# Mutating a helical minibinder against a Deinococcus peroxiredoxin

The starting design is a 63-residue minibinder that lays its first two helices against a helix and neighbouring loops of its target, a thioredoxin-dependent peroxiredoxin from Deinococcus.

Target sequence: MTIQVGDLAPDVPDTTPPLALSAWRGQWVVLFFFPRAHATHCQMQARRFQALMPEFQALGANIVGVSSDTGAQQMTFRDVCRVSFPLLSDAGERIGGVYGVLEDAVVEDEETRRLKRQTFLIDPQGVVVEHWTEVDPNTHAGEVLAALRQHEAPLA

Starting binder: DDDDESEAELARDILEFLEEIEAGEGSADDAEFLLRILRRLKRKYNSSFFEELLKRYKAFMDQ

Co-folded model of the target and the binder:
Amino acid sequence: MTIQVGDLAPDVPDTTPPLALSAWRGQWVVLFFFPRAHATHCQMQARRFQALMPEFQALGANIVGVSSDTGAQQMTFRDVCRVSFPLLSDAGERIGGVYGVLEDAVVEDEETRRLKRQTFLIDPQGVVVEHWTEVDPNTHAGEVLAALRQHEAPLA
Amino acid sequence: DDDDESEAELARDILEFLEEIEAGEGSADDAEFLLRILRRLKRKYNSSFFEELLKRYKAFMDQ
Repeated sequence: MTIQVGDLAPDVPDTTPPLALSAWRGQWVVLFFFPRAHATHCQMQARRFQALMPEFQALGANIVGVSSDTGAQQMTFRDVCRVSFPLLSDAGERIGGVYGVLEDAVVEDEETRRLKRQTFLIDPQGVVVEHWTEVDPNTHAGEVLAALRQHEAPLA
Repeated sequence: DDDDESEAELARDILEFLEEIEAGEGSADDAEFLLRILRRLKRKYNSSFFEELLKRYKAFMDQ
């Protein structure tokens, strides 16, 4: 089953660390998936999110990043990008499986799997309200913020 | 080993980021991040394009 706009965004509690979106009820969650922590585009995307963190926080939004990398690789990524938001290791492919964002890849005749570069915007009730399957790492964080602002417009 | 990153796409995206910073967008942290990325890409690809972008960006920062 594929997570669609209008669905309740599931928790994935059986990972380390768990994806526990239910802990953020009452707030927005930007859940973004990226394929590899060492890739320059992934680092640009994360840096762009971090640069806008104060604006996301002002709108009551949390950011969570998920990649296939080990915890150690994500610590290096955090240091390079100077990010303060949570990063979850999905080396076991549990989160990617639940969210339907795994893709098969063949590198030098070796089969492998990686997370697609996709993002979900999840509202304060835990409902997916936006899903981006085409992500430009250079502009995406601003695109998400603009969408969030449309959902949170103070005067309708 | 970065199969989903072409040098041409990186060059385009980095140039866009650089132009944004030159136009006054972004924070000091963004400016420092861009410098680190340009140094790394120059080393990784050993290309005149990233060398020239790095020179352009350093000249911008010196103003």

At the centre, binder F33 rests among target Q43, M44, R47 and C81, while binder F17 leans on target R48. Binder E20, D29 and D30 form salt bridges with target R48, R82 and R47 respectively, and binder R40 hydrogen-bonds to target T40 and Q43.

All structures and binding effects here are model predictions, and experiments might show otherwise. Each variant is made from, and compared with, the best design so far, called the incumbent.

## D4N

D4N leaves computed binding about level. In the binder's opening loop, the aspartate only grazes target R114, and the asparagine finds no lasting partner. The starting design remains the incumbent.

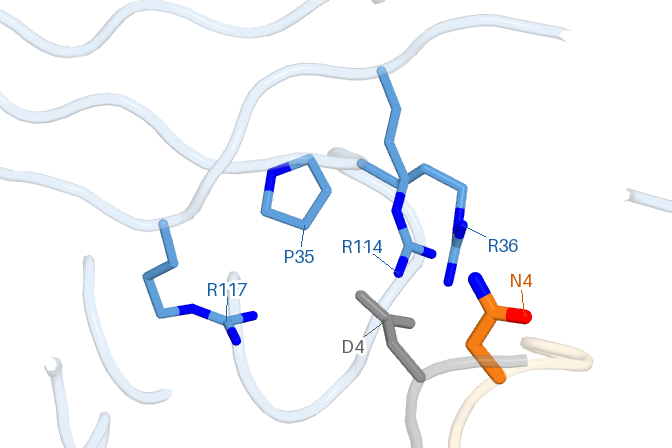
D4N with target P35, R36, R114 and R117, showing the old side chain in gray, the new in orange and target residues in blue. Each close-up shows one of several predicted models, with close polar atoms joined by dashes; the description keeps to bonds found in a majority of the models.

## E9M, S27K and E32K

The variant carrying E9M, S27K and E32K ranks worse and is dropped. The original residues lightly touch target H41, R47 and R82 respectively, and the mutated binder cannot be placed reliably. Lysines near those arginines may be repelled, although no mutation is isolated.

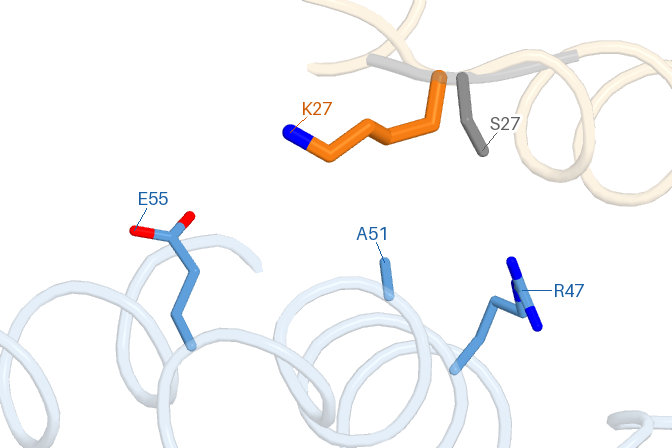
S27K, laid onto the earlier design's pose, with target R47, A51 and E55.

## F17T

With F17T, predicted affinity falls. The phenylalanine lies against target R48, whereas the variant has no dependable bound arrangement. A small, polar threonine probably cannot cover the arginine's hydrocarbon stem as the ring does. The incumbent stands.

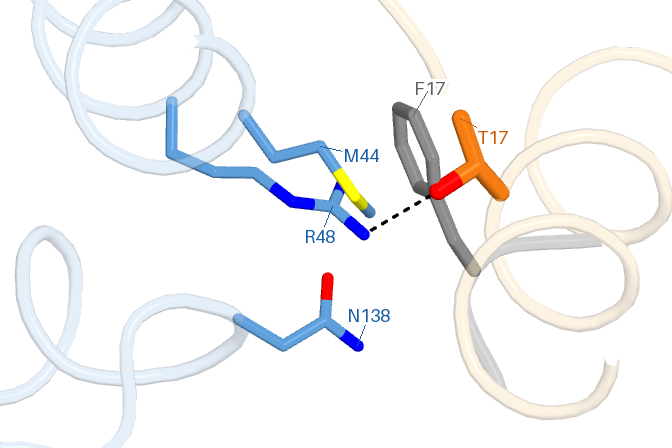
F17T with target M44, R48 and N138.

## L10I, E22L and L41N

Together, L10I, E22L and L41N are predicted to boost binding, and this variant becomes the incumbent. Where binder L41 only skims target T40, the asparagine hydrogen-bonds to it. Binder I10 keeps the leucine's contact with target T40 but not H41, and binder position 22 has no steady partner before or after. Target M44 now sits against binder D13 and I37 as it loosens from binder I14. A polar partner for the threonine plausibly helps, but the credit belongs to the set.

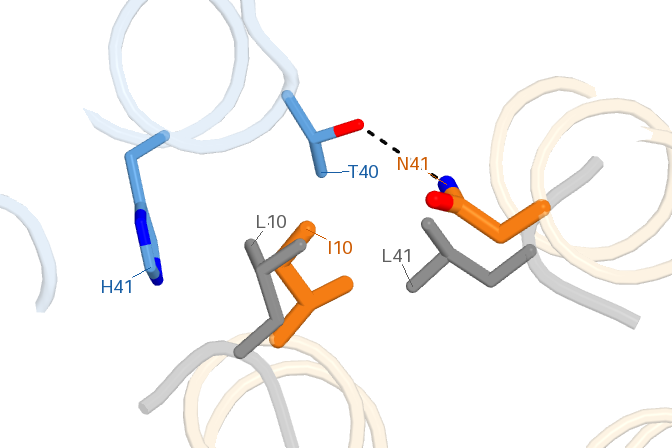
L10I and L41N with target T40 and H41.

## D1E

D1E ranks about the same and is not kept. The binder's terminal aspartate brushes target R36, and the longer glutamate makes no stable contact, so that touch appears to matter little.

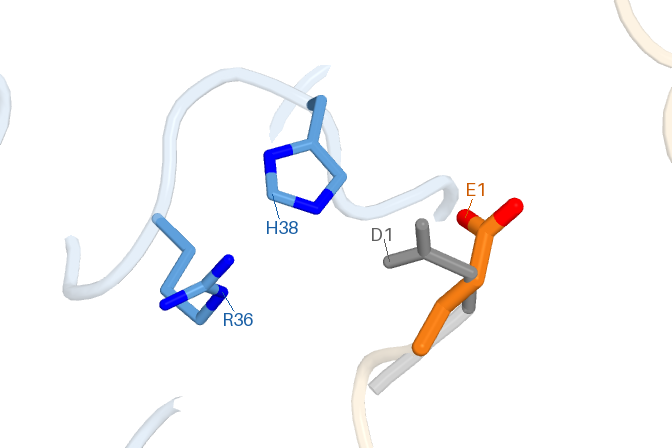
D1E with target R36 and H38.

## D29V

Predicted affinity holds steady with D29V, so the aspartate stays. Valine gives up the salt bridge to target R82 but nestles against both R47 and R82, while binder R36 settles onto target V80. Nonpolar contact may compensate for the lost charge pair.

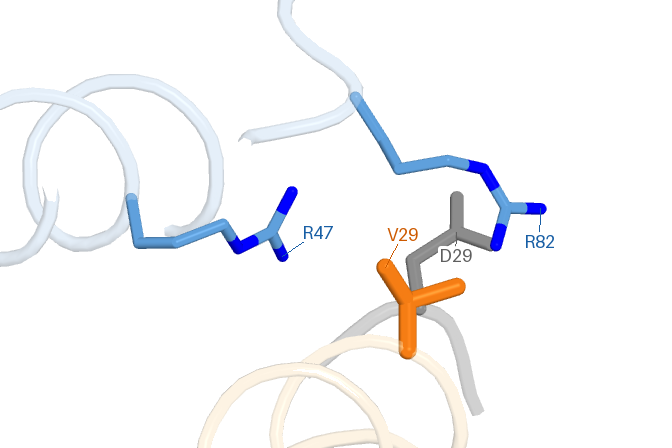
D29V with target R47 and R82.

## D2F, D4Y and D29S

Computed binding goes down with D2F, D4Y and D29S, and the incumbent is retained. In the incumbent, these aspartates form salt bridges with target R36, R114 and R82 respectively. Neither aromatic replacement finds a steady partner, and the serine hydrogen-bonds to target R47 instead. The combined loss of negative charge beside an arginine-rich surface is a plausible cause.

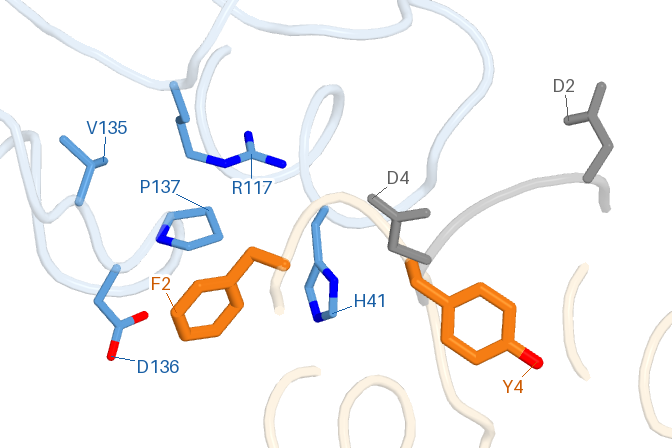
D2F and D4Y, with the old binder laid onto the new pose, and target H41, R117, V135, D136 and P137.

## D4T

D4T makes little difference to predicted binding and is set aside. The salt bridge to target R114 dwindles to a glancing contact, suggesting that this charge pair, taken alone, is dispensable.

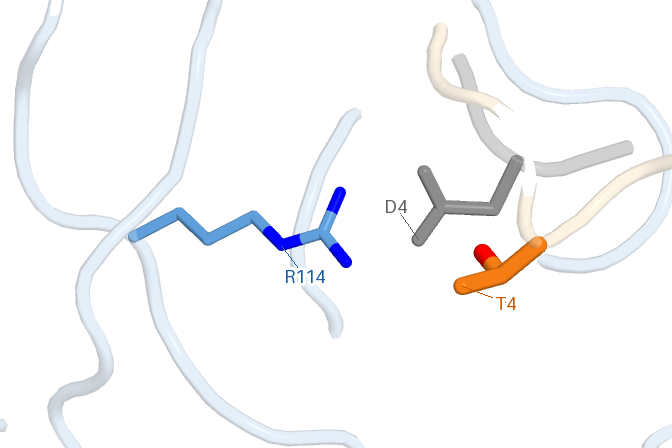
D4T with target R114.

## I14H, F17D and D30I

Combining I14H, F17D and D30I makes predicted affinity fall sharply, and none is kept. In the incumbent, binder I14 skims target T40 and M44, binder F17 covers target M44 and R48, and binder D30 pairs with target R47. The variant cannot be positioned with confidence. Putting a charge on a nonpolar patch and removing a salt bridge could both contribute.

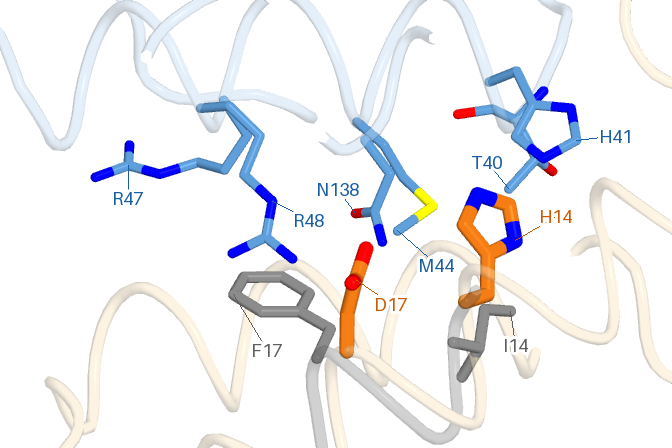
F17D and I14H, laid onto the earlier design's pose, with target T40, H41, M44, R47, R48 and N138.

## D30F

On its own, D30F ranks far worse and is discarded. Phenylalanine cannot reproduce the salt bridge to target R47, and no reliable pose emerges. The site seems to favor a small acid, although lost charge and added bulk cannot be separated here.

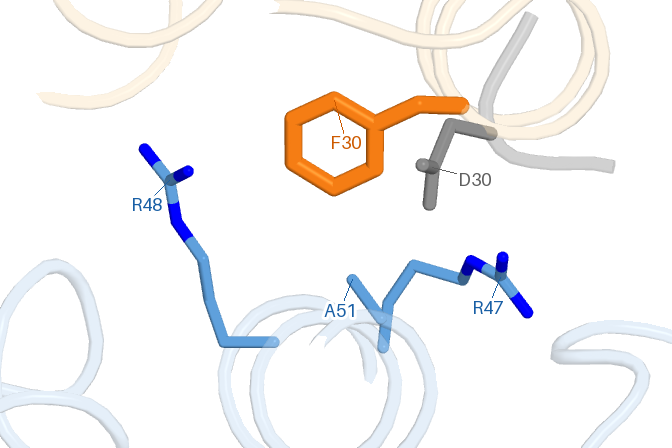
D30F with target R47, R48 and A51.

## R40K

Computed binding goes up with R40K, which joins the incumbent. The lysine preserves the hydrogen bonds to target T40 and Q43, lies closely against T40 and adds a hydrogen bond to the backbone of target H38. Binder F17 also gains contact with target R47. Lysine's compact amino group probably fits this polar niche better than arginine's broad guanidinium.

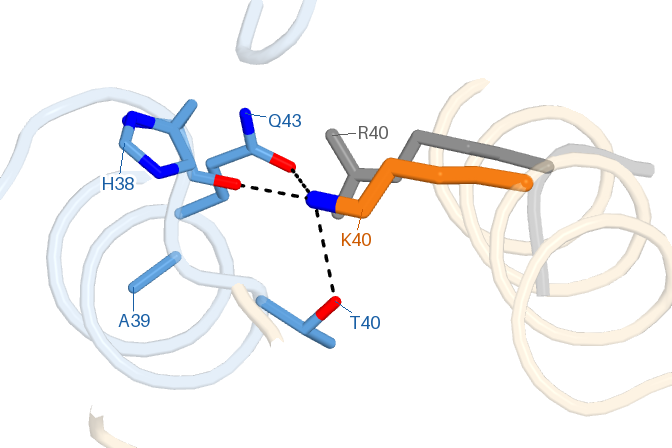
R40K with target H38, A39, T40 and Q43.

## E5I, I37L and K40R

The set E5I, I37L and K40R is predicted to diminish binding greatly and is rejected. Binder I5 touches target H41 but lacks the glutamate's hydrogen bonds to the backbone of T40 and H41. Binder L37 reaches target T40 as well as M44. The restored arginine loses the bond to target H38, and binder N41 loses its bond to target T40. Undoing the favorable lysine probably explains part of the decline, and wider disruption of these hydrogen bonds may add to it.

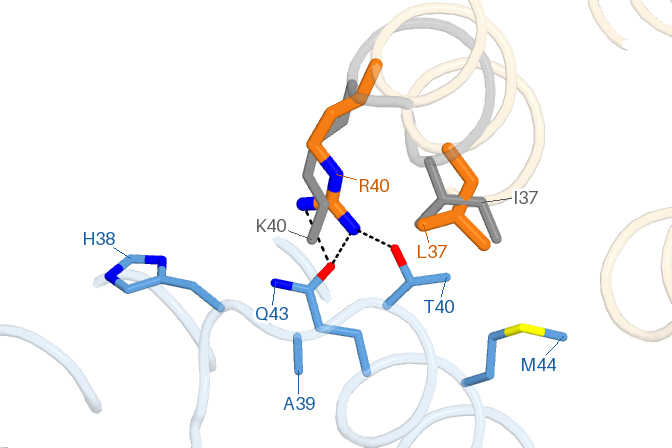
K40R and I37L with target H38, A39, T40, Q43 and M44.

## D3Y, F17M and R36Y

With D3Y, F17M and R36Y, predicted affinity rises, and all three are carried forward. Binder position 3 shifts its contact from target V107 to A39. The methionine still covers target M44 and R48, though no longer R47. Binder Y36 stays against target V80 but gives up the arginine's salt bridge and backbone hydrogen bond to target D79, and binder F33 loses contact with V80. These contacts do not readily explain the gain, but they suggest that binder position 17 can do without a ring if it stays large and nonpolar.

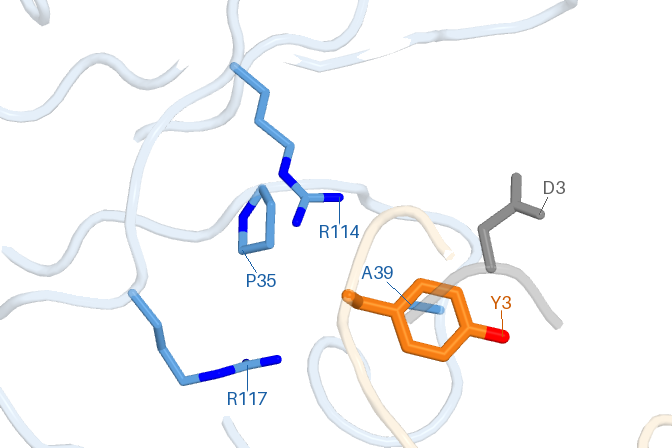
D3Y, with the old binder laid onto the new pose, and target P35, A39, R114 and R117.

## E16I

E16I leaves the ranking essentially unchanged and is not adopted. A hydrogen bond to target N138 gives way to faint contact with R48 and N138, while binder E5 shifts toward target A39 and T40. Either the bond matters little or the shift offsets its loss.

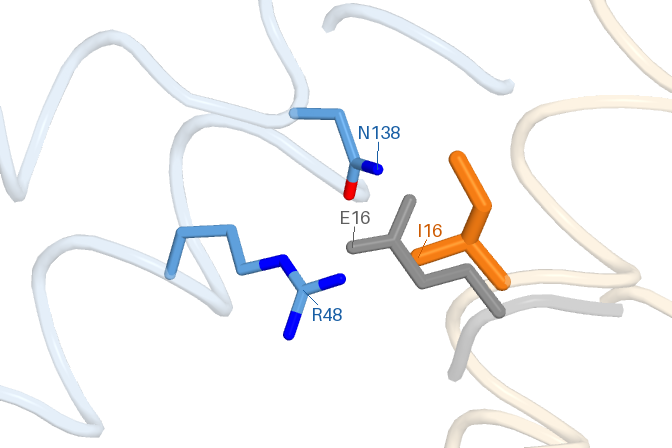
E16I with target R48 and N138.

## E9N, D29E and F33W

Introducing E9N, D29E and F33W sends computed binding down, so the incumbent stays. Binder position 9 grazes target H41 as before, and binder E29 touches target R82 without the aspartate's salt bridge. The tryptophan hydrogen-bonds to target Q43 and trades C81 for V80. Meanwhile, binder I37 parts from target M44, and binder K40 from target T40. The larger ring may displace these neighbours, outweighing new contacts by binder Y3 and D13, but it is not tested alone.

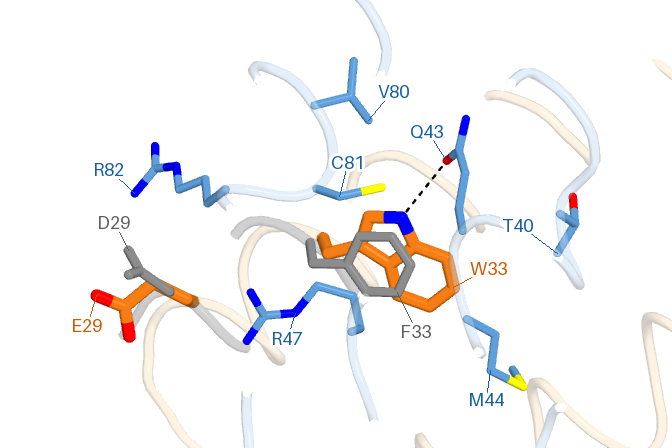
F33W and D29E with target T40, Q43, M44, R47, V80, C81 and R82.

## I10V, E16I and D29V

The variant with I10V, E16I and D29V ranks about level with the incumbent and does not replace it. Binder V10 touches target H41 as well as T40, binder I16 loses the hydrogen bond to target N138, and binder V29 again exchanges a salt bridge for close contact with target R47 and R82. This agrees with the neutral results of E16I and D29V separately.

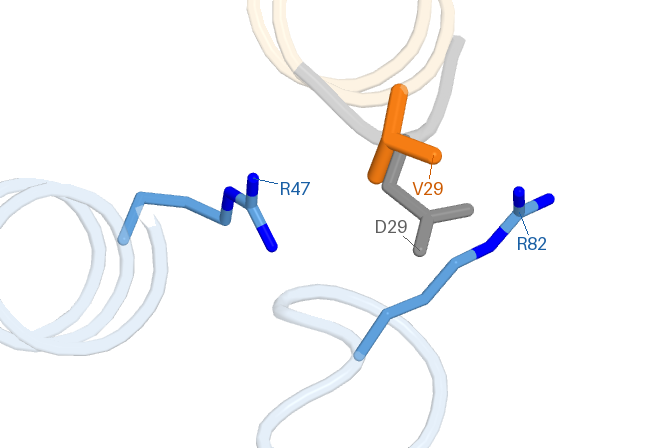
D29V with target R47 and R82.

## I21V

Predicted affinity scarcely moves with I21V, and the isoleucine is retained. Neither side chain engages the target steadily. Binder E5 again shifts toward target A39 and T40, without evident benefit.

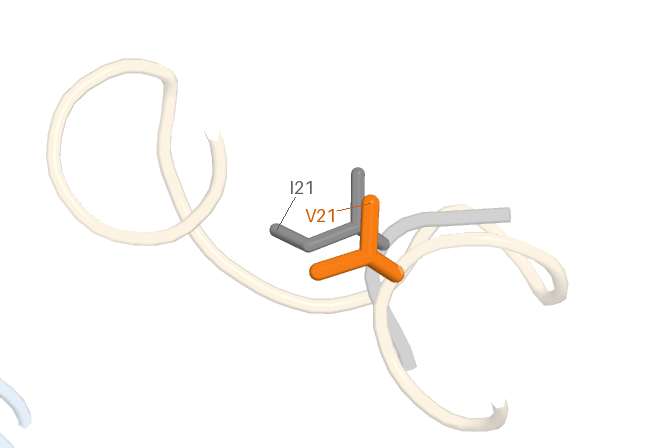
I21V, with no target residue close enough to be drawn.

## The resulting design

The best design overall is the one formed by adding D3Y, F17M and R36Y to the earlier L10I, E22L, L41N and R40K. It ranks far better than the start, and its interface is predicted with confidence.

Final binder: DDYDESEAEIARDILEMLEEILAGEGSADDAEFLLYILRKNKRKYNSSFFEELLKRYKAFMDQ

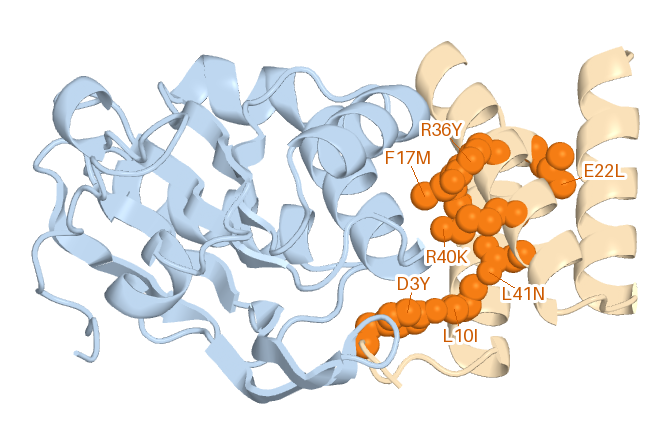
The final complex, with the target in pale blue, the binder in pale orange and side chains that differ from the start as orange spheres.

## What this target wants from a binder

The predictions favor nonpolar cover over target M44 and the stems of R47 and R48, supplied by binder F33, I37 and a methionine or phenylalanine at position 17. Acids border this patch. Binder D30, facing target R47, has the strongest support, while binder E20 pairs with target R48 but is never varied.

Around target H38, T40 and Q43, the predictions favor hydrogen-bonding side chains. Lysine beats arginine at binder position 40, the only gain traced to a single mutation. Support for binder E5 and N41, as for the tyrosines at 3 and 36, comes only from combined mutations. Binder positions 1, 4, 16, 21 and 29 tolerate the single substitutions tried.

On the binder, the predictions argue against a small polar residue at 17 and a bulky hydrophobe at 30. More tentatively, they disfavor tryptophan at 33, added lysines near the target's arginines, and removing the acids at 2, 4 and 29 together.